The starting design is a nanobody (VHH) modelled against 8-oxo-dGTP diphosphatase from Francisellaceae, and it sits side-on, using its framework as well as its loops. Nothing here is measured: every structure and every outcome is a computed prediction.

The target's sequence: MKKINAAIGIILDDKSSKVYITLRQKHQTYSNYWEFPGGKVEKDETFVECIKRELYEEVGILAKSINNFFKKKYVNRDGVEVSLEFFIIDKFENKPYPKENQQLELVEISELKKYKFLPASLEIIDRLQVVYS

The starting nanobody: QVQLAESGGGLVQAGGSLRLSCAASGRTFSNYGMGWFRQAPGKERDFVAGINLSEGRIYYADSVKGRFTITRDNYKNTLYLQMDSLKPEDTAVYYCKGLWAKEGSPGLFDVWGQGTLVTVSS

Predicted structure:
């Protein structure tokens, strides 16, 4: 079975009431959907190493406090097993900015459902809203 | 500023139970989201359970759902984690932490305590 591992970063502001989200660009699948920064785990890379790399590449931060909040595994329509790990990033260096020329917003966790998110993000939003809003 | 102190850890055989305590000083828990995390040696720190104390909403990680129970004692300003049906994979240092506070509250968010060690033998 073909497998994809991906790490996703939930980057919180200093009061942990807001989270950074990015808008998928026109050239990407699901363009104009909101998502959390992240990406595929590379060969010989752990999920934690992946999220550190991806957050630096996408939004320019150096993650310092990384906590695994939620894990999800499913099989997509192509029969590929997808393993997702969602990390709370509540301490980091540098100010987030859109290094890949994407739209980047800092939004209230309580307001996340006002944004059109990738379907895969909906479960993590529900879980965040239980205790972070 | 709020200080958090975890206690109640120890050595227990698989299938056993422990109750962890998280005591706060300075402020009541009632305006906070509070949570338990754990970290095994060489592993990432994992979320275990969380509670929004003003509204009573509770969320458990799938790995502990049905075995662990988060509760509170408002009179003692104490958060508890009842851990039943313990497994060797539950072995870790357990930490309590403020997850979220109402606007204007001083933060629990940036401070991790020393934690309390739970060892589950097979």
């Amino acid at each position: 079975m073909k497998k994809i591992n991906a790490a996703i970063g939930i980057i919180l502001d200093d009061k942990s009431s807001k989270v950074y989200i990015t808008l998928r660009q026109k050239h990407q699948t699901y363009s104009n959907y909101w998502e959390f920064p992240g990406g595929k785990v590379e060969k010989d890379e752990t999920f934690v190493e992946c999220i550190k790399r991806e957050l630096y590449e996408e939004v320019g931060i150096l993650a310092k406090s990384i906590n695994n909040f939620f894990k999800k595994k499913y099989v997509n329509r192509d029969g590929v097993e997808v393993s997702l790990e969602f990390f709370i990033i509540d301490k980091f260096e540098n100010k987030p900015y859109p290094k890949e020329n994407q739209q980047l917003e800092l939004v209230e966790i309580s307001e996340l459902k006002k944004y059109k998110f990738l379907p895969a993000s909906l479960e993590i939003i529900d879980r965040l809203q239980v205790v972070y809003s | 500023q709020v200080q958090l102190a975890e206690s109640g850890g120890g050595l227990v055989q698989a299938g056993g139970s422990l109750r962890l305590s998280c005591a706060a000083s300075g402020r009541t828990f009632s305006n906070y989201g509070m949570g338990w995390f754990r970290q095994a040696p060489g592993k990432e720190r994992d979320f275990v359970a969380g509670i929004n104390l003003s509204e009573g909403r509770i969320y458990y990680a799938d790995s502990v759902k049905g075995r662990f129970t988060i509760t509170r004692d408002n009179y003692k300003n104490t958060l508890y984690l009842q851990m039943d049906s313990l497994k060797p994979e539950d072995t870790a240092v357990y930490y309590c932490k403020g997850l979220w506070a109402k606007e204007g509250s001083p933060g629990l968010f940036d401070v991790w305590g020393q934690g309390t060690l739970v060892t589950v033998s097979s």

Residues are numbered sequentially along each chain, not by an antibody scheme. The binder's framework meets a target strand, where R45 and F47 make backbone hydrogen bonds with target N68, while the binder's F37 and W112 lean on target N67.

The loops gather around the target's C-terminal helix and the S133 that follows it. From the binder's CDR2, N52, R57 and Y59 supply hydrogen bonds. From its CDR3, L99 and W100 supply packing, and K97 forms a salt bridge with target D90. Each mutant is made from the running best and compared with it, beginning with this design.

Would the L99S mutant be expected to bind less well than the running best? Yes, far less well. In CDR3, L99 rests against the target's V131 and Y132, and with serine there the binder has no reliable placement. In this arrangement, a small polar side chain probably cannot replace leucine's nonpolar contact with the end of the helix.

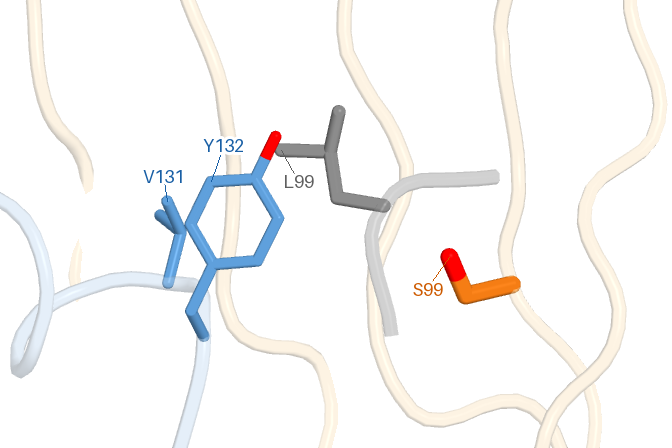
L99S is overlaid on the earlier pose beside target V131 and Y132, with the old side chain gray, the new one orange and the target's residues blue. Dashes in these pictures mark polar contacts in a single prediction; only those that persist from model to model count as bonds in the text.

Is R57T a gain or a loss for binding, in your view? A large loss, by the prediction. The binder's R57, in CDR2, hydrogen-bonds to the backbone of target Q129, V130 and S133 and lies against V130. With threonine, no dependable complex emerges. The end of a helix exposes carbonyl oxygens that suit arginine's long, positive side chain, and threonine is probably too short to reach them.

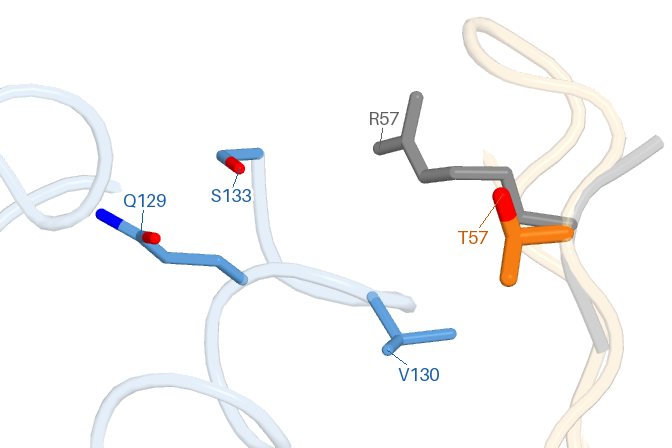
R57T is overlaid on the earlier pose, with target Q129, V130 and S133.

Does the nanobody bind better with Y32L? No, it is predicted to bind far worse. Y32, in CDR1, has no lasting contact with the target, yet leucine leaves the docking uncertain. The contacts do not explain this, though the tyrosine may help shape the binder's own loops.

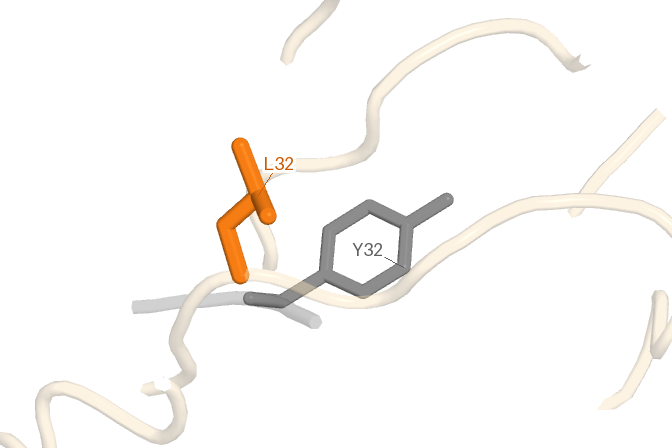
Y32L is overlaid on the earlier pose, with no target residue near enough to draw.

With L99I, does the binder become less sticky toward the target? Yes, much less sticky in the prediction. Leucine's fit against target V131 and Y132 gives way to a complex too uncertain to read. Isoleucine is just as large and greasy but branches nearer the backbone, which suggests that hydrophobicity alone is not enough here.

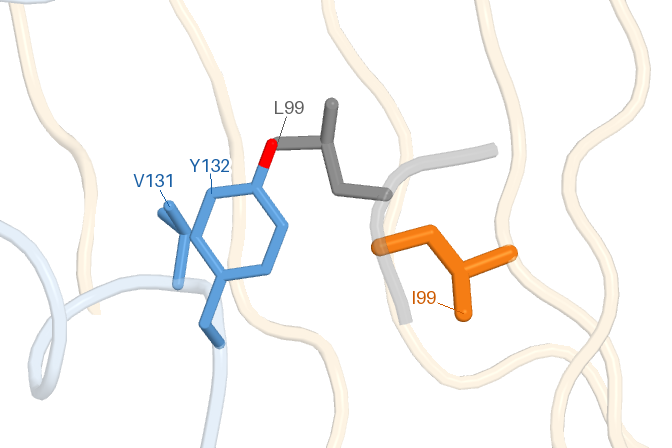
L99I is overlaid on the earlier pose, next to target V131 and Y132.

Would the G56D mutant bind less well than the running best? No, it is predicted to bind better. Neither glycine nor aspartate at this CDR2 position holds a contact with the target. Nearby, however, the binder's N52 gains a hydrogen bond to the backbone of target V130 and packs against V131. Aspartate may act indirectly, by restraining a flexible loop. G56D is carried forward.

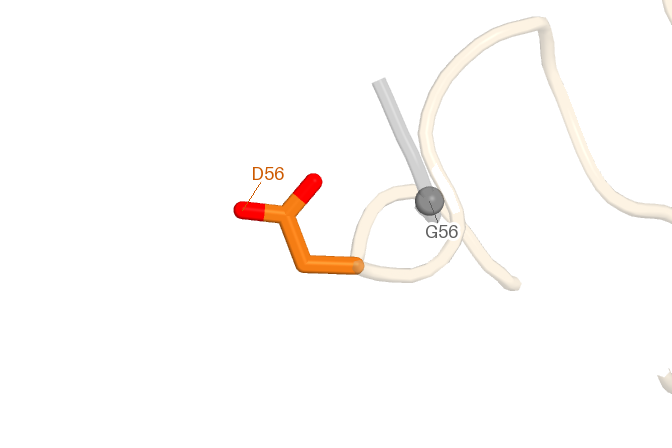
G56D is shown close up, with no target residue near enough to draw.

What about Y32L and R57T together: a gain or a loss? A large predicted loss. The binder's Y32 still has no steady contact, while R57 bonds to the backbone of target Q129, V130 and S133. With both replaced, the nanobody finds no convincing seat. Each substitution alone is predicted to harm the starting design, so both may contribute.

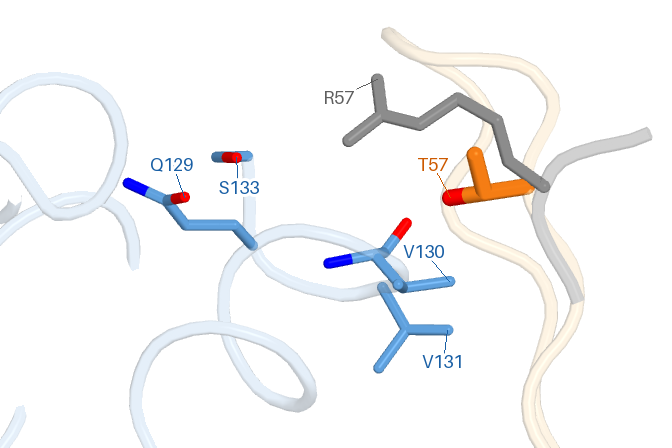
R57T from the double mutant is overlaid on the earlier pose, with target Q129, V130, V131 and S133.

Does the nanobody bind better with R57T alone, now that D56 is present? No, modelled binding is far worse. Threonine still touches target V130, but arginine's hydrogen bonds are gone and the binder shifts. Its N52 comes off target V131, and its Y59 loses a hydrogen bond to the backbone of target F69. Packing on V130 is apparently no substitute for arginine's polar reach.

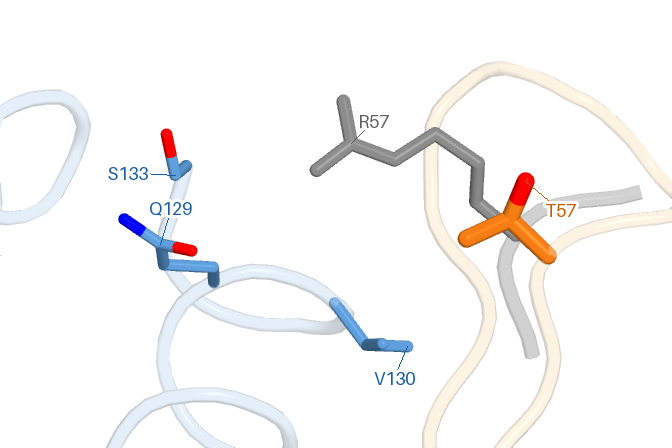
R57T is shown with target Q129, V130 and S133.

And with Y32L alone added to the running best, does the binder become less sticky? Yes, it is computed to be far less so. Again a tyrosine with no regular partner on the target is replaced, and again the placement becomes unreliable. Whatever it provides, D56 does not seem to make up for it.

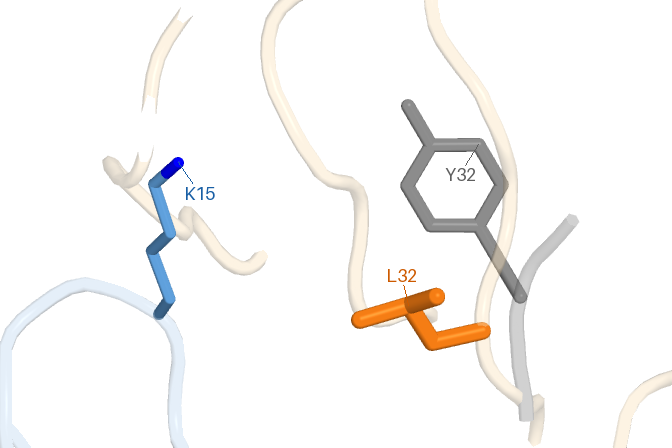
Y32L is overlaid on the earlier pose, with target K15.

Would the L53W mutant bind less well than the running best? Yes, far less well, the prediction says. Neither side chain at this CDR2 position engages the target steadily. But its neighbour N52 loses its hydrogen bonds to the backbone of target V130 and S133, along with its packing on V131. The bulky ring plausibly disturbs the loop that presents N52.

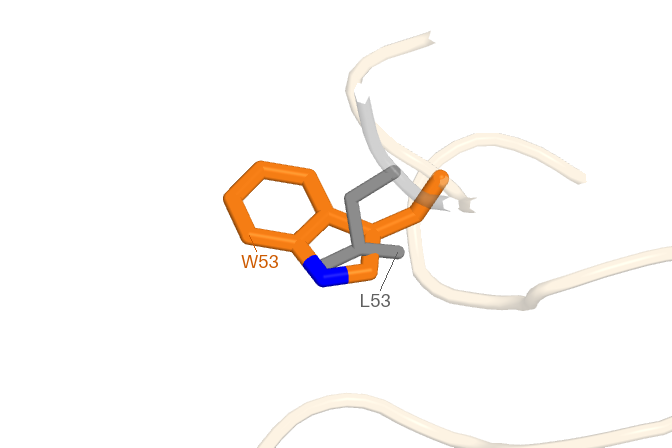
L53W is shown close up, with no target residue within drawing range.

Would you call Y59R a gain or a loss? The prediction makes it a heavy loss. In CDR2, Y59 lies against target F69 and R127, hydrogen-bonding to R127 and to the backbone of F69. The arginine mutant cannot be placed with confidence. Removing the ring and bringing a positive charge up to target R127 are both likely costs.

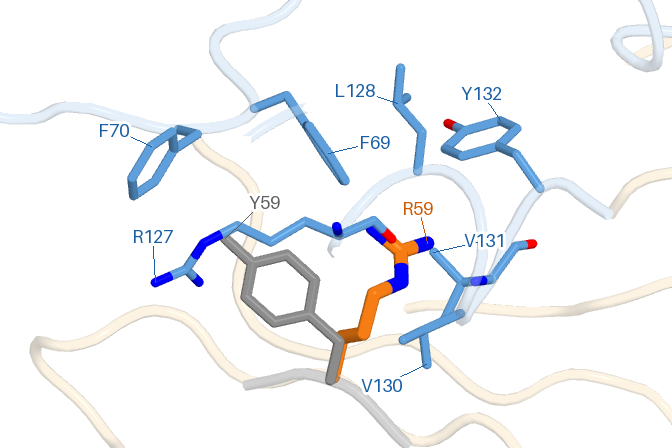
Y59R is overlaid on the earlier pose, among target residues including F69, R127 and V130.

Does the nanobody bind better with W100F and P106S, both in CDR3? Yes, it is predicted to. The binder's W100 rests on target S17, Y132 and S133, whereas the smaller phenylalanine keeps no steady contact, and position 106 has none before or after. The binder settles into a different pose: its Y32 now meets target S133, its G33 forms a backbone hydrogen bond with that same residue, and its F37 packs against target F69. Meanwhile, its N52 gives up its hydrogen bonds to the target backbone and its contact with V131.

A smaller ring or a loop freed of proline might let CDR1 approach the target's tail, but neither substitution is tested alone. Both are carried forward.

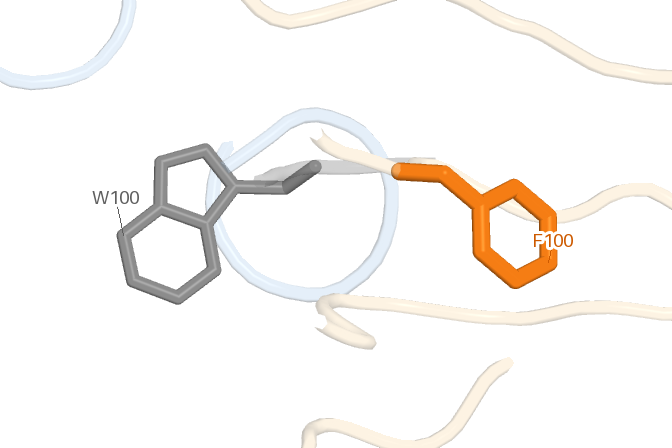
W100F is shown with the old binder overlaid on the new pose and no target residue near enough to draw.

With Y32E, does the binder become less sticky? Yes, less sticky as modelled. In the present pose, its Y32 lies against target S133, which glutamate only grazes. The ring's broad surface is lost, and a negative charge may also be unwelcome near the end of the target chain.

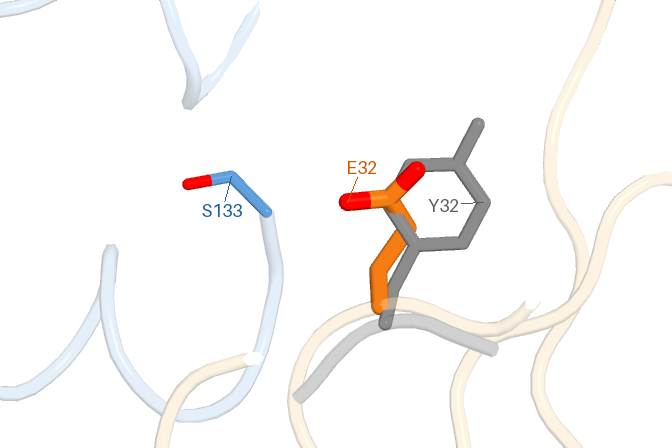
Y32E is shown beside target S133.

Would L99S, made in the present running best, weaken binding? No, it is predicted to strengthen it. The binder's L99 now packs against target Y132 and S133, and serine trades that for a hydrogen bond to the backbone of target V131. Elsewhere in CDR3, L108 reaches target S133 and D110 gains a backbone hydrogen bond with target K15, although K97 stops packing on target V131.

This same substitution is a large predicted loss in the starting design. The likely difference is the shifted pose, in which a small hydroxyl finds a backbone partner and may let the loop draw closer. L99S is carried forward.

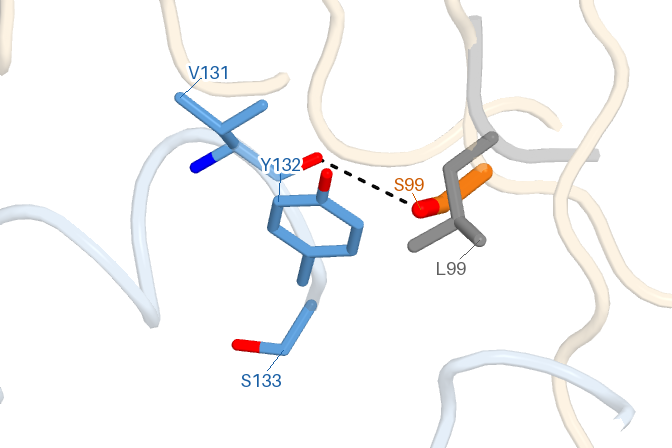
L99S is shown with target V131, Y132 and S133.

Is the pairing of Y59H with L108R a gain or a loss, do you think? Seemingly a loss, going by the prediction. Histidine in CDR2 keeps tyrosine's packing on target D126, R127 and V130 and adds hydrogen bonds to D126 and R127. Arginine in CDR3 exchanges leucine's contact with target S133 for one with S17 and a hydrogen bond to the backbone of Y132. The binder's F47 and Y60 also pick up target R127.

Against that, the binder's S99 and D110 lose their hydrogen bonds to the backbone of target V131 and K15, respectively. These may matter more than the new contacts, even though D110 also escapes the like charge of target D90. The loss cannot be assigned to either substitution.

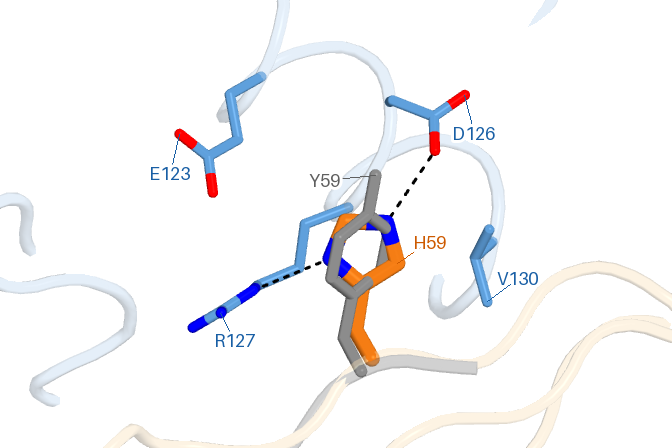
Y59H from the double mutant is shown with target E123, D126, R127 and V130.

Does the nanobody bind better with Y59D? No, it is expected to bind far worse. The binder's tyrosine spreads across target D126, R127 and V130, and with aspartate there is no trustworthy docking. Although target R127 might seem to invite an acid, aspartate probably covers too little surface and may be repelled by D126.

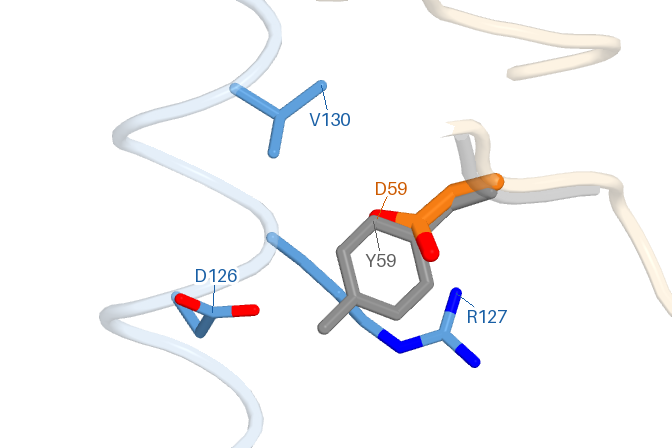
Y59D is overlaid on the earlier pose, with target D126, R127 and V130.

With G33S, does the binder become less sticky? Yes, far less, according to the prediction. G33, in CDR1, bonds backbone to backbone with target S133, and serine leaves the binder's position unresolved. So close an approach may leave no room for a side chain, or may need a backbone shape that glycine adopts more easily.

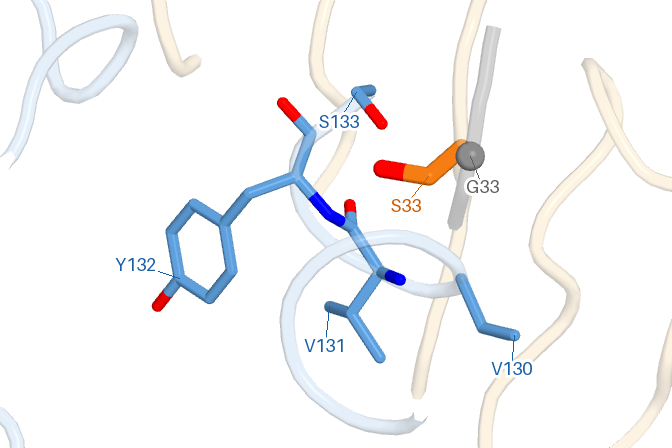
G33S is overlaid on the earlier pose, with target V130, V131, Y132 and S133.

The best design overall carries G56D, L99S, W100F and P106S. It is predicted to bind far better than the starting design, and its interface is modelled with confidence.

Its sequence: QVQLAESGGGLVQAGGSLRLSCAASGRTFSNYGMGWFRQAPGKERDFVAGINLSEDRIYYADSVKGRFTITRDNYKNTLYLQMDSLKPEDTAVYYCKGSFAKEGSSGLFDVWGQGTLVTVSS

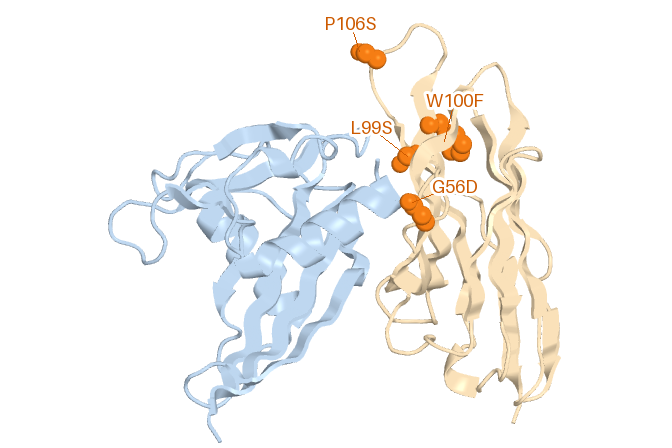
The whole final complex is shown with the target pale blue, the binder pale orange and the side chains that differ from the start as orange spheres.

So what does this target want from a binder? The predictions favor one that engages the exposed backbone of both the strand and the C-terminal end. Along the strand, the binder's R45 and F47 bond through their backbones to target N68, while the rings of F37 and F47 cover target F69, though no mutant tests these positions. On the helix, the favored binder has a long, positive R57, which ends up in a salt bridge with target D126, and an aromatic Y59 lying across target D126, R127 and V130. At the tail, it has a tyrosine at 32 and a glycine at 33 to meet target S133. A small hydrogen-bonding serine at 99 suits the backbone of target V131 in the pose that comes with F100 and S106, whereas the starting pose prefers leucine. Away from the contacts, aspartate is favored over glycine at binder position 56.

In the binder, the predictions argue against shortening R57 to threonine, putting either charge at 59, replacing Y32 with leucine or glutamate, and adding bulk at 33 or 53. The predictions also suggest that new contacts need not improve modelled binding, and that a rejected substitution deserves another look once the pose has moved.